Improving a minibinder against a hexapeptide-repeat acetyltransferase

The target was an acetyltransferase with multiple hexapeptide repeats, or possibly one domain of it.

Target sequence: MKNPFTLWLYWLVQKTVLEIKYRGSNLQLGYLTNIKGSTFGEYNRLYDHVRLWHSTVGSYTYIAKNSQISRSHIGKFCAIGPNVQMGLGTHPTSTFVSIHPAFYSKAKQVAITFSGTDSFTEHMPVSIGNDVWIGANVIIADGVTIGDGAIIAAGAVVTKNVTPYEVVGGVPAKNIKYRFTDSQIAFLLAFKWWEKDKEWLARNAEHMLDIEKLQQTFDR

The site comprised a helix near the N-terminus, bearing both hydrophobic and charged side chains, and a few neighboring loop and strand residues. An 88-residue minibinder served as the first lead.

Starting binder: DLLGLDPREREMLRIMMQYQALEFRLRRLGGDRSSPESKRIQREMAELVYDNADAIEDAQRAFGDGDPEFSSREIREAARELIREVDR

In silico complex, binder last:
Amino acid sequence: MKNPFTLWLYWLVQKTVLEIKYRGSNLQLGYLTNIKGSTFGEYNRLYDHVRLWHSTVGSYTYIAKNSQISRSHIGKFCAIGPNVQMGLGTHPTSTFVSIHPAFYSKAKQVAITFSGTDSFTEHMPVSIGNDVWIGANVIIADGVTIGDGAIIAAGAVVTKNVTPYEVVGGVPAKNIKYRFTDSQIAFLLAFKWWEKDKEWLARNAEHMLDIEKLQQTFDR
Amino acid sequence: DLLGLDPREREMLRIMMQYQALEFRLRRLGGDRSSPESKRIQREMAELVYDNADAIEDAQRAFGDGDPEFSSREIREAARELIREVDR
Repeated sequence: MKNPFTLWLYWLVQKTVLEIKYRGSNLQLGYLTNIKGSTFGEYNRLYDHVRLWHSTVGSYTYIAKNSQISRSHIGKFCAIGPNVQMGLGTHPTSTFVSIHPAFYSKAKQVAITFSGTDSFTEHMPVSIGNDVWIGANVIIADGVTIGDGAIIAAGAVVTKNVTPYEVVGGVPAKNIKYRFTDSQIAFLLAFKWWEKDKEWLARNAEHMLDIEKLQQTFDR
Repeated sequence: DLLGLDPREREMLRIMMQYQALEFRLRRLGGDRSSPESKRIQREMAELVYDNADAIEDAQRAFGDGDPEFSSREIREAARELIREVDR
């Protein structure tokens, strides 16, 4: 039976199993999270009402409340804001006469289908790199890749790939600036500090406060 | 009944409340996750889940769209792995 209490109980069951499974990895799950077919690295946190389906999350990443994420690969050290939507699917925009899945899908979204086959690819994965900040109320279209170190300003609608360390915003999202110089970006992409182990990160945390100092210390 | 729970749902509520009681006890110990009492509580939490893995799988069917997210085999393996970690 579905009512507010049974929905809460289902959440508690799911939370319990996931927290047992990922106890060594320190997974934290908020109130009424909804998780399907997803995997986690270490030190991840999903806040209240996050829905995460068919996705992978690296390590040291958090996803703020009410975000809905499907068919997405999310890297390490990401900060994903509240009310973010990505990987929710698509409909044909050309060649197919109708946009309605009753003509190309067996799934019966309206309890009927006229199709005996699945003839349109409804989902394309979203890829989010490492050290990515996604602001509140961002929408990311299917098939988009967000490069390492990118920033997506709050309220943006991202319809095209975002390059590493690029800052984008608006509807549709457009370039605002880059976080660093070309030399610094090249260094960071080669150095990949997000791949260093926890002991290295702890020893070198002070270098993370200043790109010039990090580069001076570790750039050959 | 008043909550609209069938017998399977009532059993699952009972199991989850036992788990929550253990979790509250674990939290009251603070940050020492390696103490004998902390390890004992974590083992009890894992054993509760292990012993009830079939009921947990069945509850997933009762609540959702009929396909459990976790099989009882997967649930038991997760619980067993936690026991191994605690015993280290």

All structures and binding effects were computed, not measured. Each candidate was made from the current lead and compared with it, and every substitution was in the binder.

Candidate 1. Leu5→Phe with Arg33→Glu was predicted to bind better. Loop residue Arg33 had sat near target Arg23, a like charge, whereas glutamate formed a salt bridge with it. In the N-terminal loop, Leu5 had only grazed target Thr6, while phenylalanine packed against target Phe5. Either change could have helped, and both were carried forward.

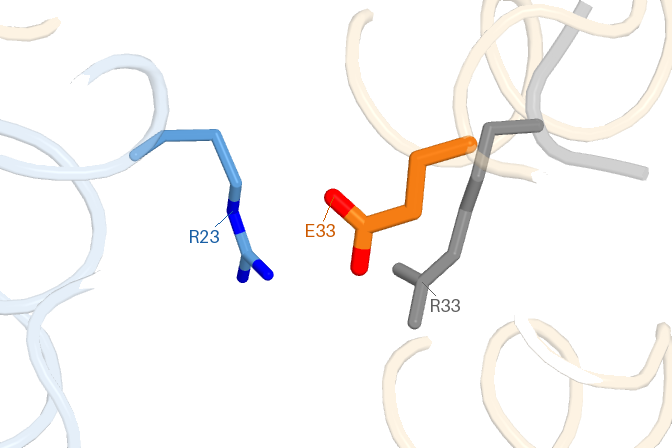
Arg33→Glu near target Arg23, with the old side chain gray, the new one orange and target residues blue. Only one of the repeated predictions is pictured each time, with dashes for its possible hydrogen bonds; the text follows the consensus of the predictions, so the two can differ.

Candidate 2. For Met12→Gly with Asp65→Ile, the prediction was much weaker binding. Met12 in helix 1 had packed against target Leu9 and Val13, but glycine, which has no side chain and tends to destabilize helices, hardly reached Leu9. Loop residue 65 traded a salt bridge with target Lys2 for packing on Tyr10. Both losses were plausible causes, and the lead stood.

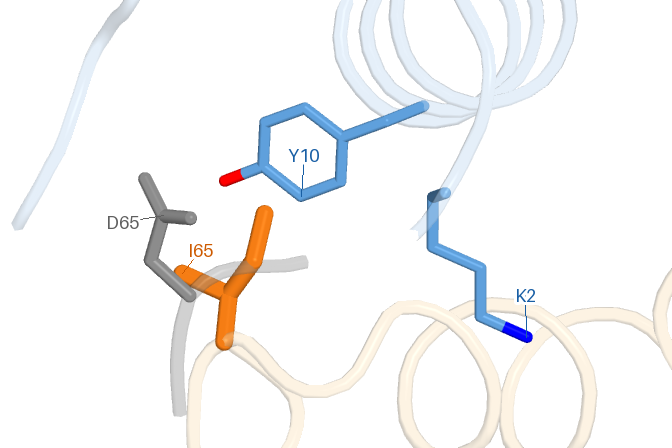
Asp65→Ile with target Lys2 and Tyr10.

Candidate 3. With Ile56→Tyr and Glu81→Asn, the binder was expected to bind about as strongly as the current lead. In helix 2, tyrosine packed against target Val13 and Thr16, where isoleucine had brushed Val13 and Val17. However, binder Met12 and Met16 lost some packing, perhaps offsetting this. Position 81 in helix 3 made no lasting contact either way. Neither substitution was kept.

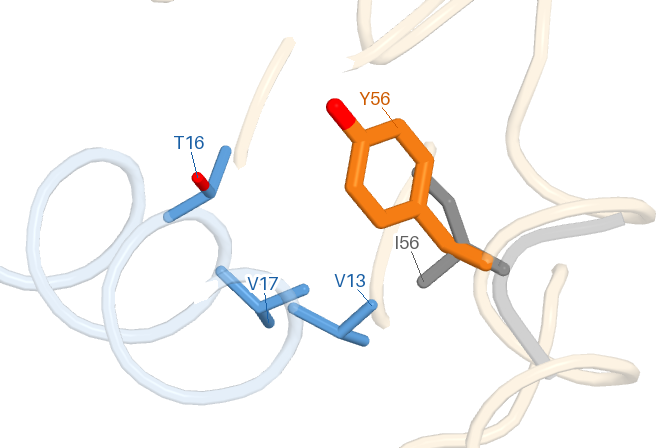
Ile56→Tyr with target Val13, Thr16 and Val17.

Candidate 4. Glu85→Arg was favorable for predicted binding. Glutamate in helix 3 had made no stable contact, whereas arginine packed against target Gly24. Its longer side chain probably reached the surface that glycine leaves exposed. This variant became the lead.

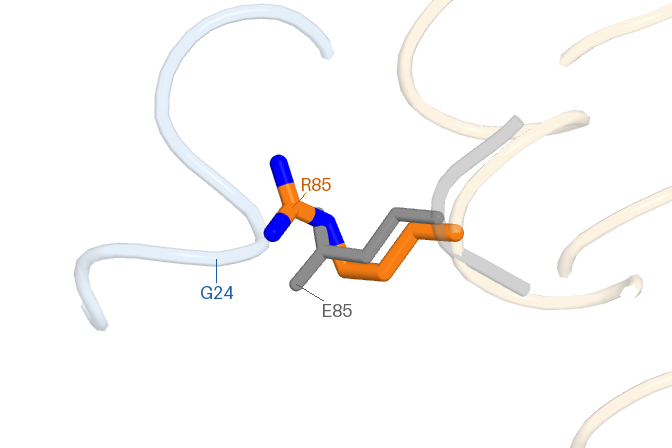
Glu85→Arg beside target Gly24.

Candidate 5. Tyr50→Phe made no appreciable difference to computed binding. Neither ring engaged the target consistently from this helix 2 position, so the hydroxyl apparently had no interface role. Tyr50 stayed.

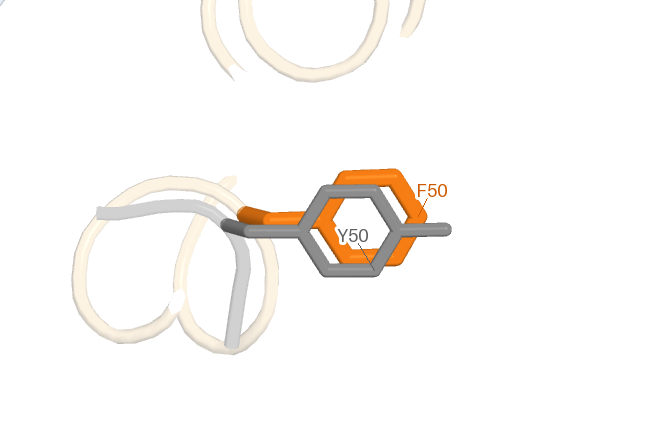
Tyr50→Phe, with no target residue close enough to draw.

Candidate 6. Gln60→Tyr with Phe63→Leu appeared neutral in the model. Both lay in helix 2. Tyrosine extended position 60's packing from target Tyr10 to Val13, Gln14 and Val17, while leucine retained the phenylalanine's contacts with target Thr6, Leu9 and Tyr10. Broader contact brought no evident gain, and the pair was set aside.

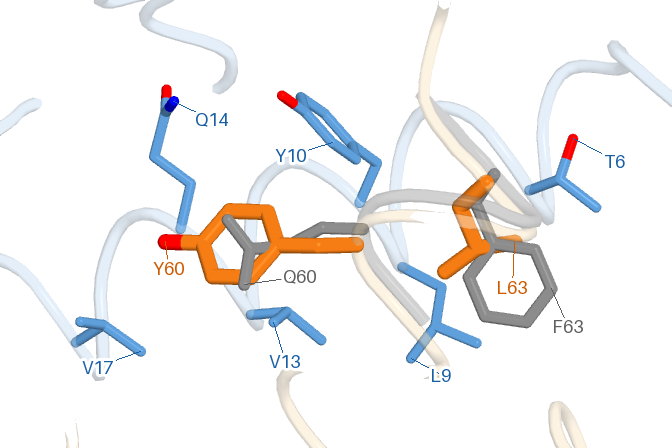
Gln60→Tyr and Phe63→Leu with target Thr6, Leu9, Tyr10, Val13, Gln14 and Val17.

Candidate 7. The variant with Glu33→Asp and Phe70→Leu was judged worse in predicted binding. The shorter aspartate lost the salt bridge to target Arg23. At loop position 70, leucine still packed on target Val17 but exchanged Leu18 for Lys21, and binder Gln60 and Phe63 also lost packing. Reduced reach at either position may have been responsible. The lead was unchanged.

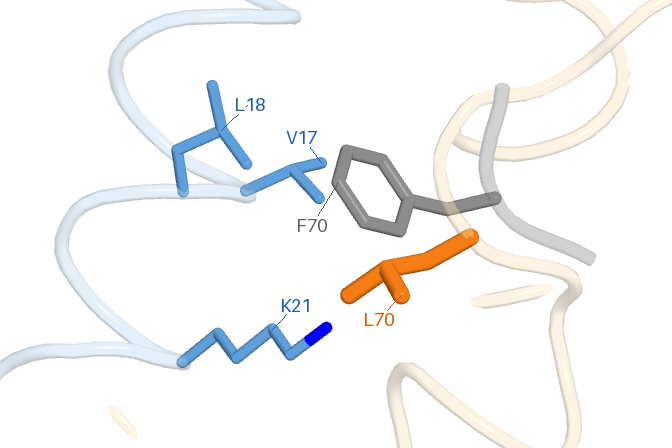
Phe70→Leu with target Val17, Leu18 and Lys21.

Candidate 8. The forecast for Glu69→Leu with Ile75→Tyr was far poorer binding. Loop residue Glu69 had packed on target Lys36 and hydrogen-bonded to the Gly37 backbone, and leucine did neither. In helix 3, tyrosine added target Ile20 to isoleucine's contact with Val17, but its bulk may have disturbed the fit. Both substitutions were dropped.

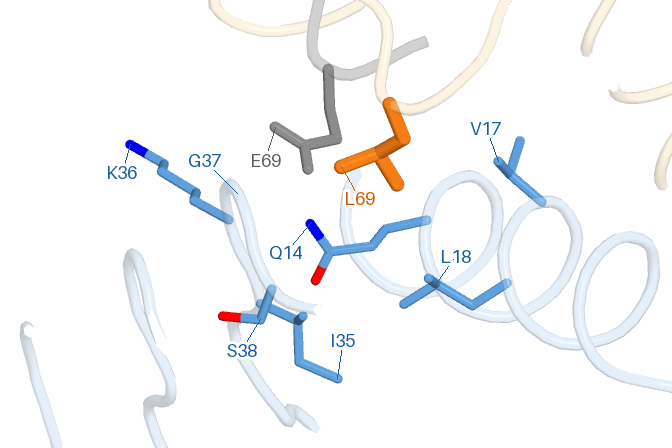
Glu69→Leu near target Val17, Leu18, Lys36 and Gly37.

Candidate 9. Carrying Arg27→Lys and Ile75→Gln, the binder was modelled as binding much more weakly. Position 27 in helix 1 had no persistent contact before or after. Glutamine still touched target Val17, and binder Phe63 lost target Thr6. The contacts explained little, although a polar amide would be a poor partner for valine. The lead was retained.

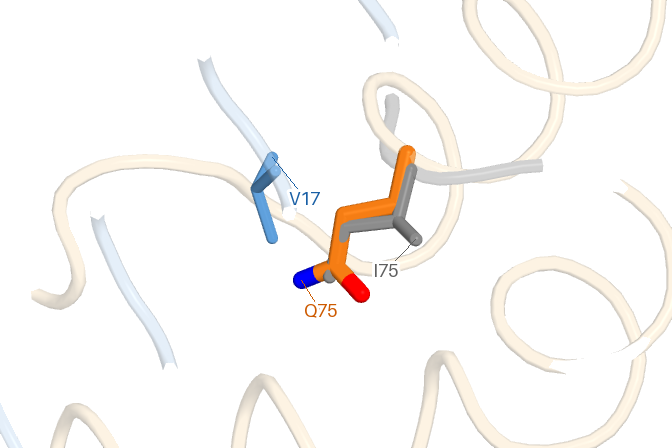
Ile75→Gln against target Val17.

Candidate 10. Glu23→Thr with Met45→Glu was computed to favor binding. Glu23 in helix 1 had bridged to target Lys15 but also lay near the like-charged Glu19, and threonine gave up both interactions. In helix 2, Met45 had only skimmed target Ile20 and Arg23, whereas glutamate took over the Arg23 salt bridge from binder Glu33. Binder Tyr19 also gained hydrogen bonds to target Glu19 and Arg23. Relieved repulsion and a reorganized polar network may both have contributed, and the pair entered the lead.

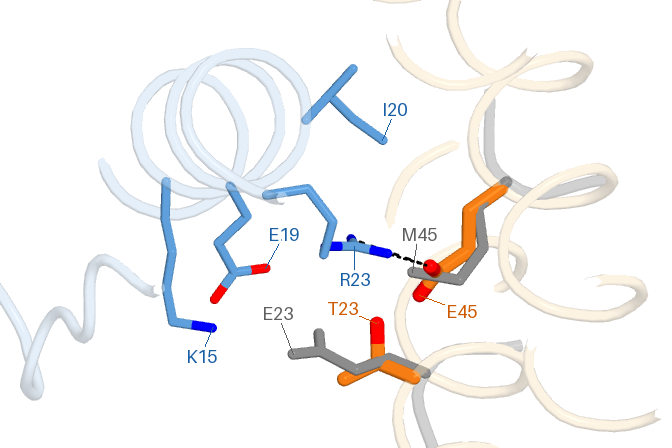
Glu23→Thr and Met45→Glu with target Lys15, Glu19, Ile20 and Arg23.

Candidate 11. Met12→Phe with Gln42→Tyr drew a prediction of much worse binding. Phenylalanine kept the contacts with target Leu9 and Val13, but binder Met16 lost Val13, hinting at crowding by the rigid ring. In helix 2, Gln42 had hydrogen-bonded to target Arg23, while tyrosine merely packed against it. Neither substitution was adopted.

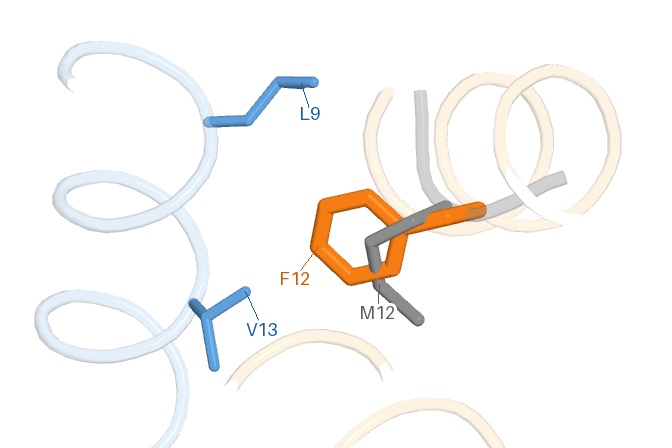
Met12→Phe with target Leu9 and Val13.

Candidate 12. In the model, Pro7→Ala with Phe24→Glu seemed to leave binding unchanged. Both helix 1 positions lacked stable target contacts before and after, which probably explained their tolerance. The lead stayed as it was.

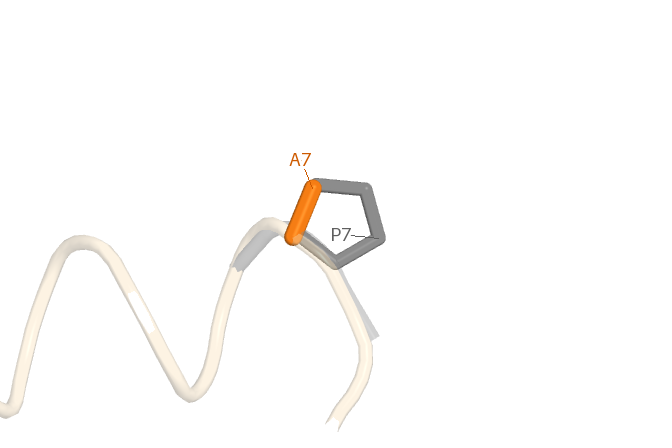
Pro7→Ala, with no target residue within drawing range.

Candidate 13. The Glu9→Tyr variant was judged equivalent in predicted binding. In helix 1, tyrosine kept glutamate's packing on target Phe5 and Thr6, reached Leu9 and hydrogen-bonded to the Phe5 backbone. Binder Phe5 and Phe63 each lost an aromatic partner, however, possibly cancelling the gain. Glu9 remained.

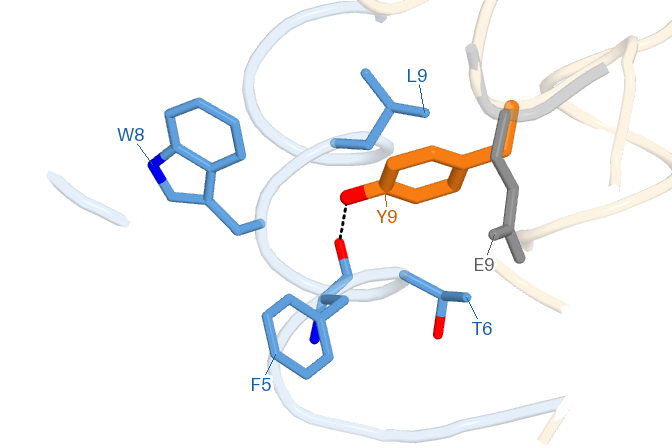
Glu9→Tyr with target Phe5, Thr6, Trp8 and Leu9.

Candidate 14. For Glu69→Arg with Arg85→Glu, the expectation was weaker binding. Arg69 hydrogen-bonded to target Tyr10, Asn34 and the Ile35 backbone, but lost the Gly37 bond and placed a positive charge beside Lys36. Glu85 scarcely reached target Gly24, reversing the substitution favored alone in candidate 4. That reversal probably accounted for at least part of the decline, and the lead stood.

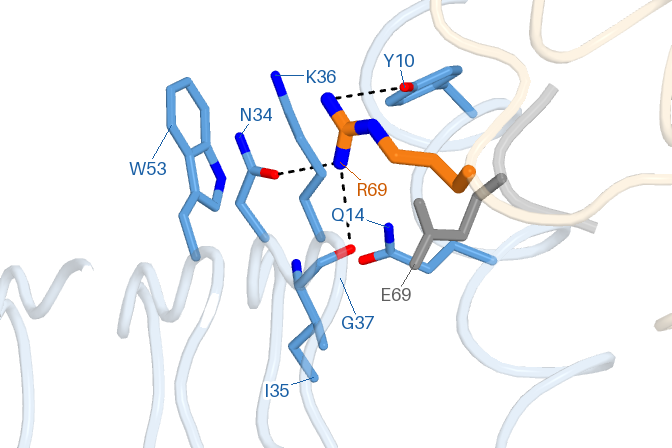
Glu69→Arg near target Tyr10, Asn34, Ile35, Lys36 and Gly37.

Candidate 15. With Leu2→Gln and Glu9→Val, predicted affinity matched that of the current lead. Loop position 2 made no lasting contact in either form. Valine held target Phe5 but lost Thr6, while binder Asp6 picked up target Met1. Position 9 thus seemed permissive, but neither substitution was kept.

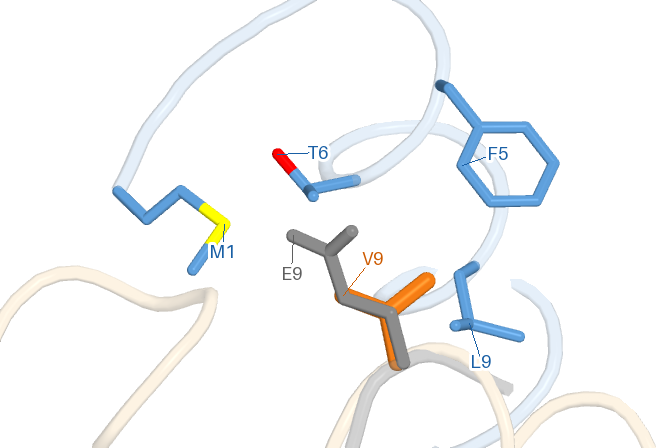
Glu9→Val with target Met1, Phe5, Thr6 and Leu9.

Candidate 16. Phe5→Met with Gln42→Glu was neutral for computed binding. Methionine packed on target Phe5 as the ring had, and glutamate replaced the hydrogen bond to target Arg23 with a salt bridge. With binder Glu45 already paired to that arginine, another acid may have had little to add. The lead was unchanged.

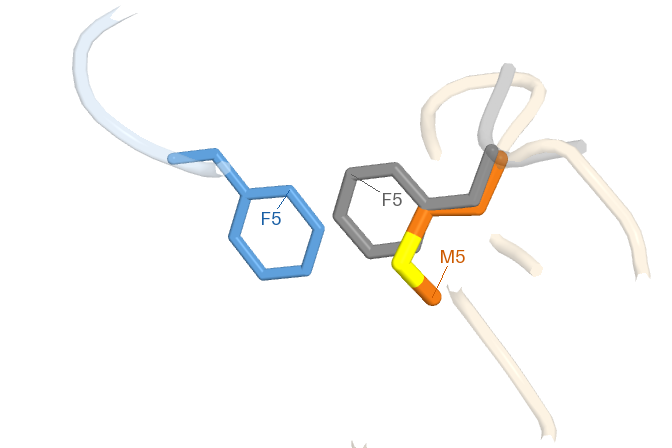
Phe5→Met against target Phe5.

Candidate 17. Gln42→Arg with Ile75→Leu was predicted to compromise binding severely. Arginine lost the hydrogen bond to target Arg23, plausibly through charge repulsion. Leucine packed on target Ile20 instead of Val17, suggesting that shape mattered as well as hydrophobicity. Binder Tyr19 also lost its bond to target Glu19. Both substitutions were discarded.

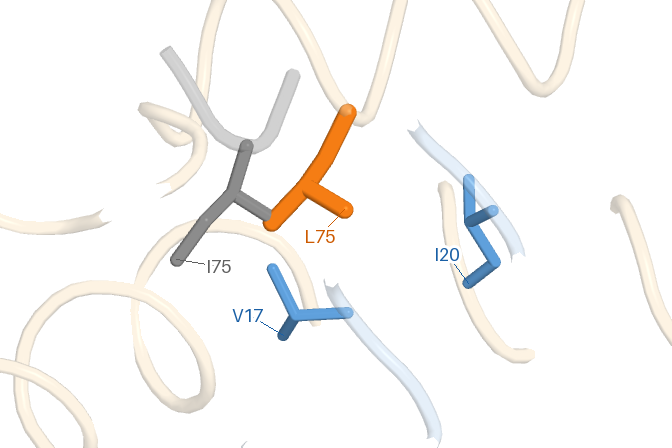
Ile75→Leu with target Val17 and Ile20.

The best design overall was candidate 10, which carried Leu5→Phe, Glu23→Thr, Arg33→Glu, Met45→Glu and Glu85→Arg. It was predicted to bind far better than the starting binder, with a confidently modelled interface.

Final binder: DLLGFDPREREMLRIMMQYQALTFRLRRLGGDESSPESKRIQREEAELVYDNADAIEDAQRAFGDGDPEFSSREIREAARELIRRVDR

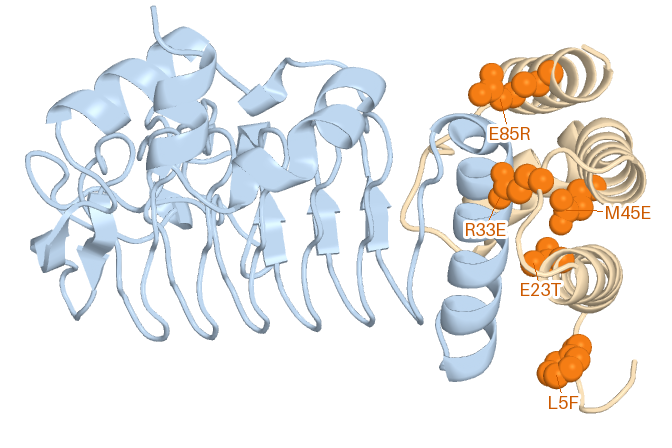
The final complex, with the target pale blue, the binder pale orange and side chains that differ from the start as orange spheres.

The predictions favored hydrophobic coverage along the target helix. Binder Phe5, Met12, Leu13, Met16 and Phe63 covered the stretch from target Phe5 to Thr16, while Phe70, Ile75 and Leu82 covered target Val17, Leu18 and Ile20. Flexible Met12 and branched Ile75 seemed especially worth keeping, since every replacement accompanied a large predicted loss, although always alongside a second substitution.

Around target Arg23, the predictions favored acids and hydrogen-bond partners, supplied by binder Glu45, Gln42 and Tyr19. They also favored a long arginine at binder position 85, reaching target Gly24, and were consistent with keeping binder Asp65 by target Lys2 and Glu69 by target Lys36 and Gly37. Like charges near target Glu19, Arg23 or Lys36 appeared best avoided, and extra aromatic contacts from binder positions 9, 56 and 60 brought no predicted benefit.